Biochemist: The target is the bacterial co-chaperonin GroES: MKIRPLHDRVIIKRKEAESKSAGGIVLTGSAAGKSTRGKVLAVGNGRILDNGETKPLDVKIGDIVIFNDGYGVKVEKIDNDEVLIMSESDILAIVEK

The starting antibody Fv is: VH: QVQLVQSGAEVKKPGSSVKVSCKASGGSVSEYGISWVRQAPGQGLEWMGWIYPDANLKNYAQKFQGRVIITADESSNTAYMELNSLKSEDTAVYYCAKANDDGGRFYWLLLDAPLDIWGQGTMVTVSS VL: DIVLTQTPLSLPVSLGDQASISCRSSQSIKDVFGHDTLHWYLQKPGQSPKLLIYKVSNRYSGVPDRFSGSGSGTDFTLKISRVEAEDLGVYFCSQSNDDYPGTFGAGTKLELK

The predicted pose of the binder on its target:
């Protein structure tokens, strides 16, 4: 069974943050804080417009995105993995290449 | 059970094109990630690209960008791989293979998935 | 691209022997969930490749338990505890990390002495 978000929603896997302290030590996990980058796992069919047509998302499965980790982002566990469900409007940029 | 049956062997001249078919049975080609992999004589395996029709997604290996076109036709339940501007080094057996979707709930499993069902292979020979 | 280096390239055996095949990746092959995307295939003479082991250690349906996979990081191993005649052929490792194009090792030919 596949899980598909509705309308302009997307499902994201948060990428692990990698950062270095001032001393050059690589920080991962809780020490690095939460990344605002993620991998798109699923996309909805698009926003339903006033005329009844559907506008597809600009975001595609497999994209790396920068997102706004705000109040409207839902954290969900699926198959023992934590994922984020959000609207396309919470996605700020696609990391190309 | 899913099965993939490919079109027969072809002999082509340099500069021409080939289109290999991959007919699915036991399921819909639109529901699968289908990859194309080739194997030159006496050589290893080389990934070319994939398609997932239901997600309207495809991807090509950089080496084949601009020369390969991967498509699927739901009405005939068939995936296709077309390779243009053929050269002698394109002589190979071409396989289609289905991505394993075991345990996955999201389309991303098709990007990371191993290939569980393979077609029988199609020999394409490019010679003058 | 991620290079997978298999050793040995040829592995002569007697039936009943244990066999061990190594695959080393040029860099991490972890997916976004942290799983190593290292898979093993067997291609018997005149046949298409068949999936044996996926994501390092998971046996595909119908694969006998004499096949086992292990490894982490960049070093991975396929073992066959007791080689049978049906096990002969060429073994390929592969990676399917979604940040890079999928690649295959050069293959290891398991053949009779």
């Amino acid at each position: 069974m596949k899980i598909r978000p509705l309308h302009d929603r997307v499902i994201i896997k948060r990428k692990e943050a990698e950062s270095k302290s001032a001393g050059g030590i690589v920080l991962t996990g809780s020490a690095a804080g939460k990344s605002t980058r993620g991998k798109v796992l699923a996309v909805g069919n698009g926003r339903i417009l006033d005329n009844g047509e559907t506008k597809p998302l600009d975001v595609k499965i497999g994209d790396i995105v920068i997102f706004n980790d705000g109040y409207g982002v839902k954290v969900e566990k699926i198959d023992n993995d934590e994922v984020l469900i959000m609207s396309e409007s919470d996605i700020l940029a696609i990391v190309e290449k | 059970q899913v099965q993939l049956v490919q079109s027969g062997a072809e002999v082509k001249k340099p500069g021409s094109s080939v289109k290999v078919s991959c007919k699915a049975s036991g399921g819909s080609v639109s529901e699968y990630g289908i990859s194309w992999v080739r194997q030159a004589p006496g050589q290893g395996l080389e990934w070319m690209g994939w398609i997932y029709p239901d997600a309207n997604l495809k991807n090509y290996a950089q080496k084949f960008q601009g020369r390969v076109i991967i498509t699927a036709d739901e009405s005939s339940n068939t995936a296709y791989m077309e390779l243009n501007s053929l050269k002698s080094e394109d002589t190979a057996v071409y396989y289609c293979a289905k991505a394993n979707d075991d345990g996955g709930r999201f389309y991303w499993l098709l990007l990371d998935a191993p290939l569980d069902i393979w077609g029988q292979g199609t020999m394409v020979t490019v010679s003058s | 691209d991620i290079v997978l280096t298999q050793t040995p390239l040829s592995l002569p055996v007697s039936l009943g022997d244990q066999a061990s095949i190594s695959c080393r990746s040029s860099q991490s092959i972890k997916d976004v969930f942290g799983h190593d995307t290292l898979h093993w295939y067997l291609q018997k003479p005149g046949q298409s490749p068949k999936l044996l082991i996926y994501k390092v250690s998971n046996r595909y349906s119908g694969v006998p338990d004499r096949f086992s996979g292990s490894g982490s990081g960049t070093d991975f191993t396929l073992k066959i505890s007791r080689v049978e005649a049906e096990d002969l052929g060429v073994y390929f490792c592969s990676q399917s990390n979604d940040d890079y194009p999928g690649t295959f090792g050069a293959g290891t030919k398991l053949e009779l002495k």

Where do they meet?

Structural biologist: All structures and binding outcomes here are computed, not measured. H: and L: mark the antibody's heavy and light chains, each numbered sequentially; target residues have no prefix. CDR-H3 lies across hydrophobic I3, I11, L41, I78 and V83, with K2 and I61 alongside. The light chain reaches K13, K39, L41 and D81.

Biochemist: What does L:I29V do?

Structural biologist: This CDR-L1 isoleucine makes no lasting target contact, and predicted binding is essentially unchanged. Valine makes none either, so the starting design remains the current lead.

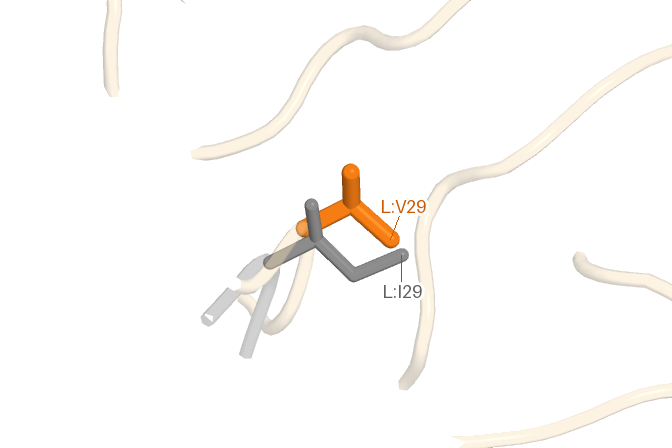
L:I29V, with the old side chain gray and the new orange; target residues, blue in other close-ups, are too distant to appear. These views use one predicted model apiece and draw its polar contacts as dashes; some don't hold up in repeat predictions, and the text doesn't count them.

Biochemist: And H:R105L/H:W108V, in CDR-H3?

Structural biologist: The arginine touches I3 and I78, hydrogen-bonds to I3's backbone and forms a salt bridge with D79; the tryptophan rests on L41. The pair is predicted to boost binding and becomes the current lead. H:L105 keeps the I3 bond and reaches M1, H:V108 and H:Y107 gain backbone bonds to L41, and H:L110 meets K2. Smaller side chains may let the loop settle closer, though neither substitution earns separate credit.

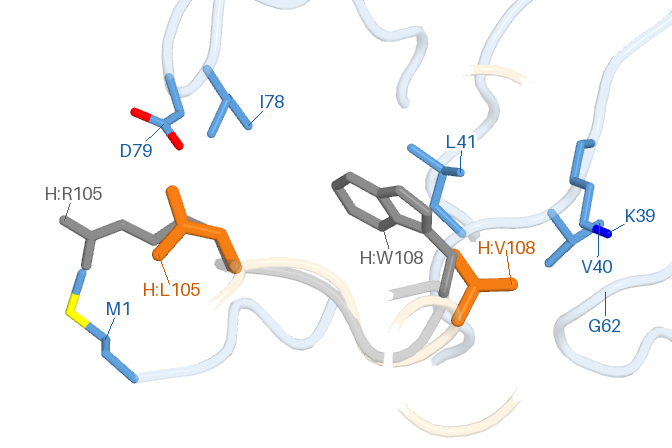
H:R105L/H:W108V beside M1, L41, I78 and D79.

Biochemist: What about H:D101S/L:F33L?

Structural biologist: H:D101 pairs with the charge of K2, while L:F33 lies against L41 and D81. This candidate is predicted to diminish binding sharply. No reliable pose emerges, so blaming the missing charge or ring is conjecture.

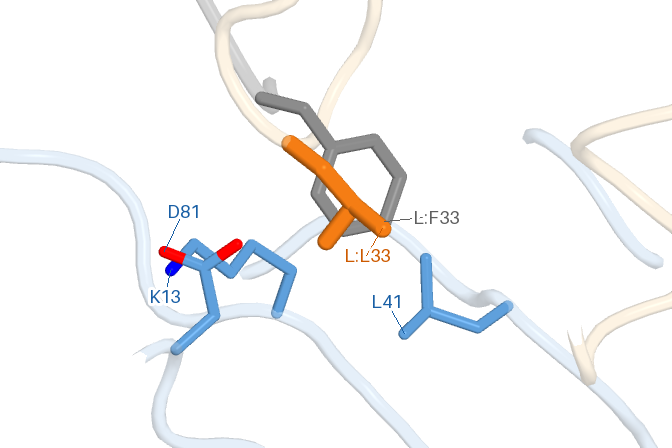
L:F33L with K13, L41 and D81.

Biochemist: How does H:N100Y fare?

Structural biologist: The CDR-H3 asparagine has no stable target contact. Tyrosine is predicted to boost binding and joins the current lead. It has no stable contact either; elsewhere, H:L57 gains K60 and L:D98 loses its packing against K39. These shifts don't clearly explain the gain.

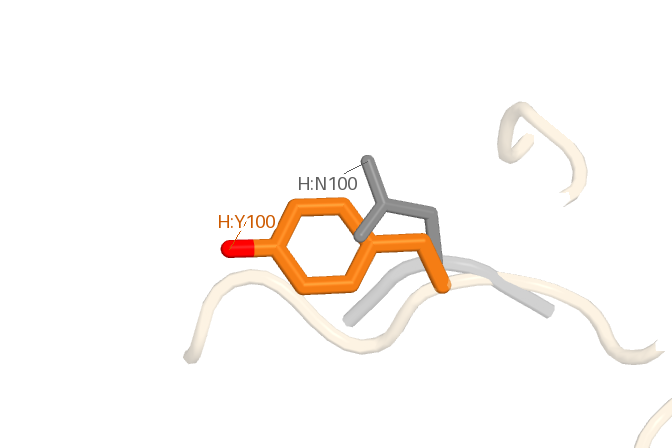
H:N100Y, with no target residue near enough to draw.

Biochemist: And H:L57D/H:Y107W?

Structural biologist: H:L57, in CDR-H2, touches K60; H:Y107 touches K2, R4 and I61 besides bonding to L41. Together the substitutions are predicted to diminish binding. Aspartate only grazes I61, and tryptophan keeps everything but R4. Lost leucine packing or the larger ring could be responsible.

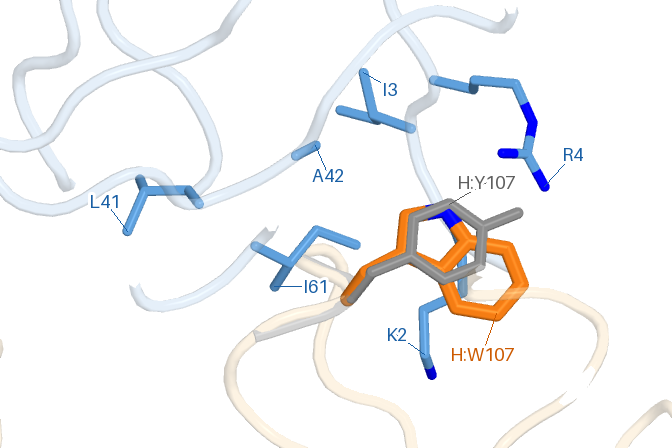
H:Y107W among K2, R4, L41 and I61.

Biochemist: What happens with H:G104W/H:L105W?

Structural biologist: The glycine's backbone bonds to K2, and the leucine contacts M1, I3 and D79. This pair is predicted to diminish binding greatly. Those contacts survive, and H:W105 adds I78 and a hydrogen bond to D79, but H:Y107 loses R4, I61 and its L41 bond. The bulk may displace the neighboring stretch of loop.

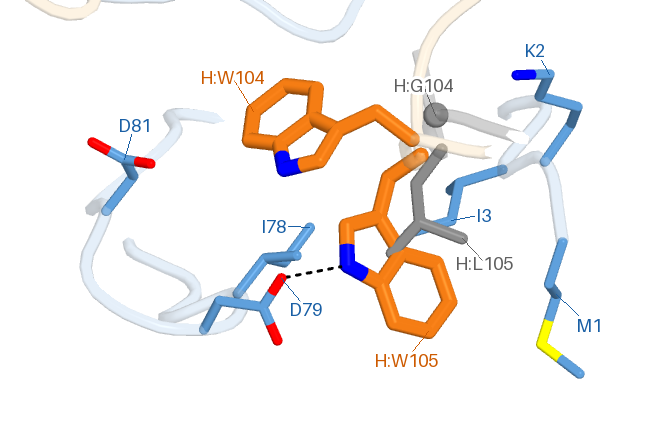
H:G104W/H:L105W near M1, K2, I3, I78 and D79.

Biochemist: And H:F106V/L:F33H?

Structural biologist: H:F106 sits against L41, I78 and V83, and L:F33 against K13, L41 and D81. Replacing both is predicted to diminish binding severely. The antibody cannot be placed with confidence; perhaps the smaller residues cover the surface around L41 poorly.

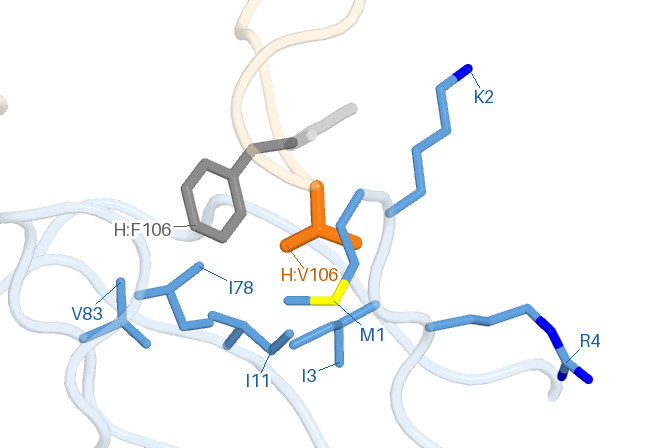
H:F106V with I3, I11, I78 and V83.

Biochemist: What of H:G104D/H:L110I?

Structural biologist: Both original residues contact K2, and the candidate is predicted to diminish binding markedly. Aspartate retains the backbone bond, but isoleucine loses K2, and H:Y107 loses R4 and its L41 bond. The loop may need glycine's flexibility, though position 104 never changes alone.

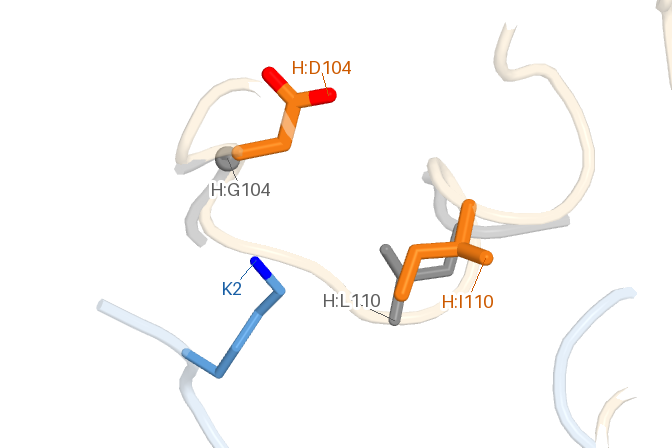
H:G104D/H:L110I beside K2.

Biochemist: How about H:L57N?

Structural biologist: The leucine leans on K60, and predicted binding holds about level. Asparagine keeps that contact and hydrogen-bonds to the I61 backbone, suggesting room for a neutral polar group. The current lead keeps leucine.

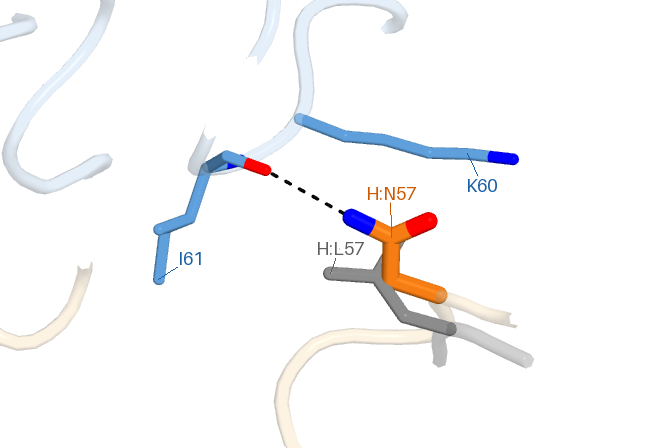
H:L57N with K60 and I61.

Biochemist: And H:V108I?

Structural biologist: Valine touches L41 and I61 and bonds to L41's backbone. The substitution is predicted to leave binding much the same and isn't retained. Isoleucine adds K39, as does L:D98, while H:L57 loses K60 and L:F33 loses K13, plausibly an even trade.

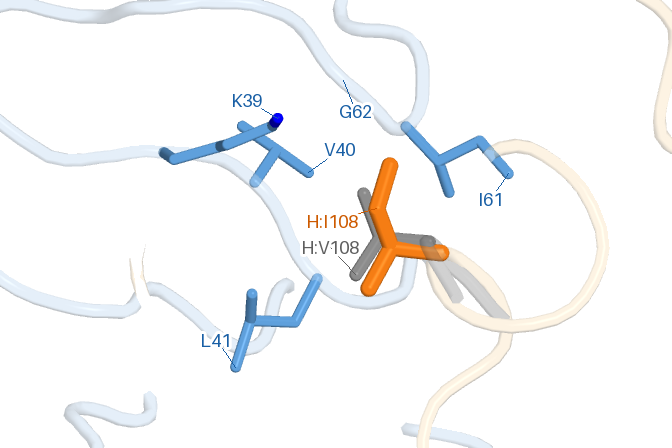
H:V108I near K39, L41 and I61.

Biochemist: What does H:L105P/H:L110P do?

Structural biologist: H:L105 contacts M1, I3 and D79, and H:L110 contacts K2. The prolines are predicted to diminish binding steeply. H:P105 keeps the I3 bond, but H:P110 disengages and both backbone bonds to L41 vanish, despite new contacts elsewhere. Proline's constrained backbone probably reshapes the loop.

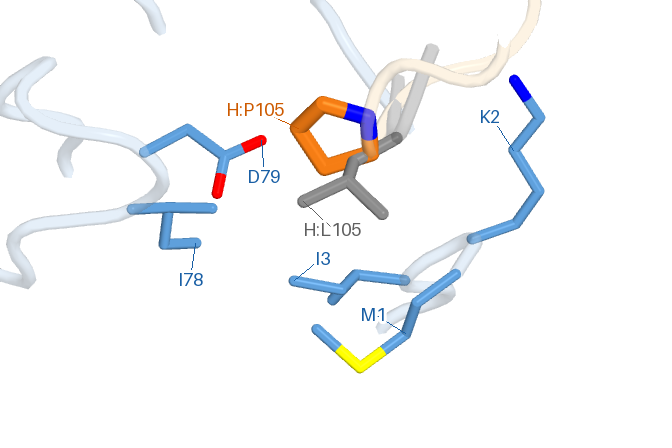
H:L105P beside M1, I3, I78 and D79.

Biochemist: And H:F106M/H:Y107H?

Structural biologist: The phenylalanine covers L41, I78 and V83; the tyrosine meets K2, R4, L41 and I61. This candidate is predicted to diminish binding. Methionine trades V83 for I3 and I11, while histidine retains only K2 and I61. A flexible chain may fill the hydrophobic patch less well than a ring, but histidine could also contribute.

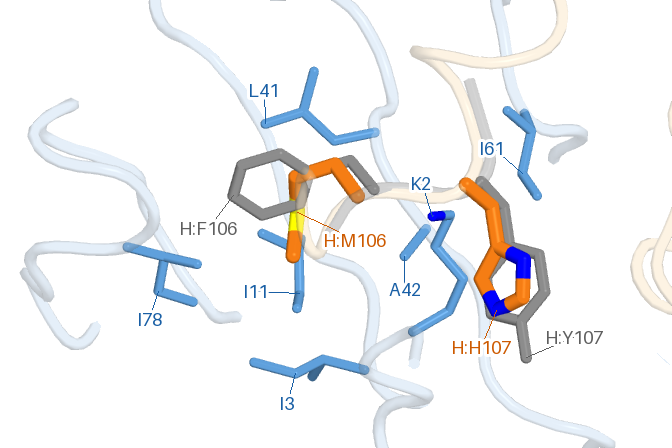
H:F106M/H:Y107H among K2, I3, I11, L41, I61 and I78.

Biochemist: What about H:F106N/H:L111G?

Structural biologist: H:F106 occupies that same patch, and H:L111, further along CDR-H3, touches I61. The pair is predicted to diminish binding drastically. There is no trustworthy pose to inspect, but losing two hydrophobic side chains is a plausible cause.

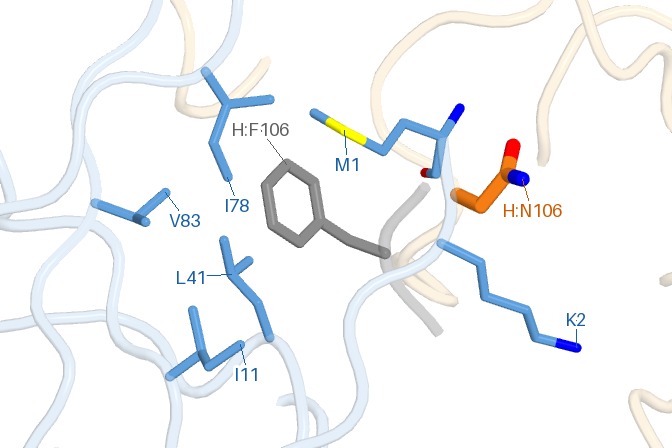
H:F106N with I11, L41, I78 and V83.

Biochemist: And H:Y107W/L:D99Q?

Structural biologist: H:Y107 contacts K2, R4, L41 and I61, while L:D99, in CDR-L3, forms a salt bridge with K39. These substitutions are predicted to diminish binding strongly. Tryptophan holds only K2 and I61, and glutamine finds no lasting partner. The lost charge pair may explain why this fares worse than the earlier candidate containing H:Y107W.

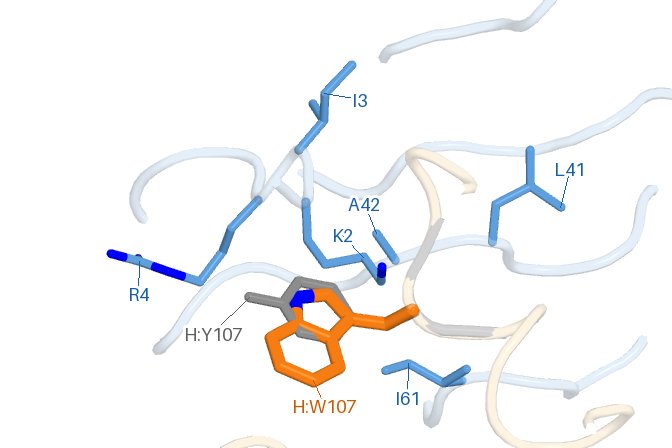
H:Y107W beside K2, R4, L41 and I61.

Biochemist: How does H:A55K/H:F106D fare?

Structural biologist: H:A55, in CDR-H2, just brushes I61; H:F106 rests on L41, I78 and V83. The combination is predicted to diminish binding heavily. Lysine packs against I61, but aspartate makes no stable contact, and the loop's backbone bonds to K2 and I3 disappear. A charge probably suits this hydrophobic patch poorly.

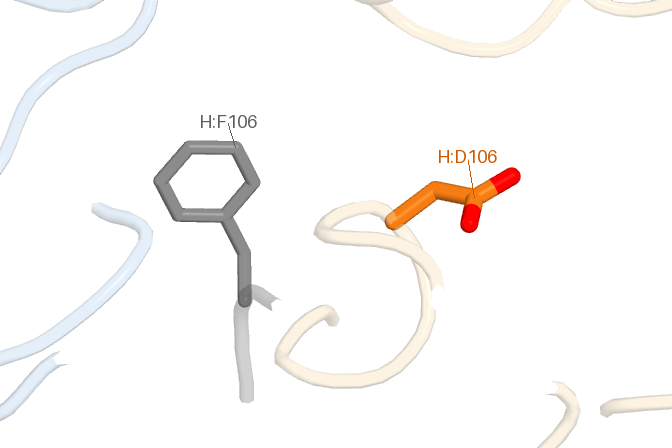
H:F106D, with the old binder overlaid on the new pose and no target residue close enough to draw.

Biochemist: And H:K58T/H:Y107P?

Structural biologist: H:K58, in CDR-H2, has no persistent target contact; H:Y107 touches K2, R4 and I61 and bonds to L41. This candidate is predicted to boost binding and becomes the current lead. Threonine stays uninvolved, proline nestles against K2, A42 and I61, and H:F106 gains I3. The tyrosine's R4 contact and L41 bond thus appear dispensable. Proline may steady a suitable loop shape here, though its effect cannot be separated from threonine's.

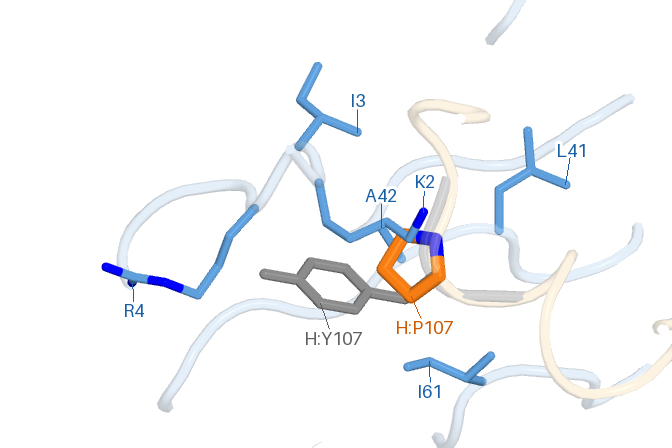
H:Y107P among K2, L41, A42 and I61.

Biochemist: Which design is best overall?

Structural biologist: That one, carrying H:K58T/H:N100Y/H:R105L/H:Y107P/H:W108V, a set predicted to boost binding greatly over the start, with a confidently modelled interface: VH: QVQLVQSGAEVKKPGSSVKVSCKASGGSVSEYGISWVRQAPGQGLEWMGWIYPDANLTNYAQKFQGRVIITADESSNTAYMELNSLKSEDTAVYYCAKAYDDGGLFPVLLLDAPLDIWGQGTMVTVSS VL: DIVLTQTPLSLPVSLGDQASISCRSSQSIKDVFGHDTLHWYLQKPGQSPKLLIYKVSNRYSGVPDRFSGSGSGTDFTLKISRVEAEDLGVYFCSQSNDDYPGTFGAGTKLELK

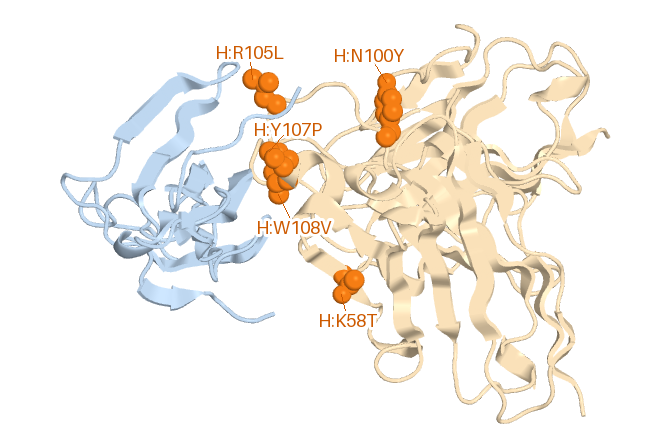
The final complex, with GroES pale blue, the antibody pale orange and side chains differing from the start as orange spheres.

Biochemist: So what does this target want from a binder?

Structural biologist: The predictions favor a hydrophobic CDR-H3 whose backbone bonds to I3 and L41. They favor phenylalanine at H:106 against I3, L41, I78 and V83, flanked by leucine at H:105, proline at H:107 and valine or isoleucine at H:108. Around that core, they favor keeping H:L110 on K2, H:L111 on I61 and L:F33 on L41, with acidic H:D101 facing K2 and L:D98 and L:D99 facing K39. Tyrosine at H:100 helps without a steady contact.

They disfavor small or polar residues at H:106, replacing H:G104, prolines at H:105 and H:110 together, and removing the acids at H:101 or L:99. Those cautions all come from paired substitutions, so each position's share remains an inference.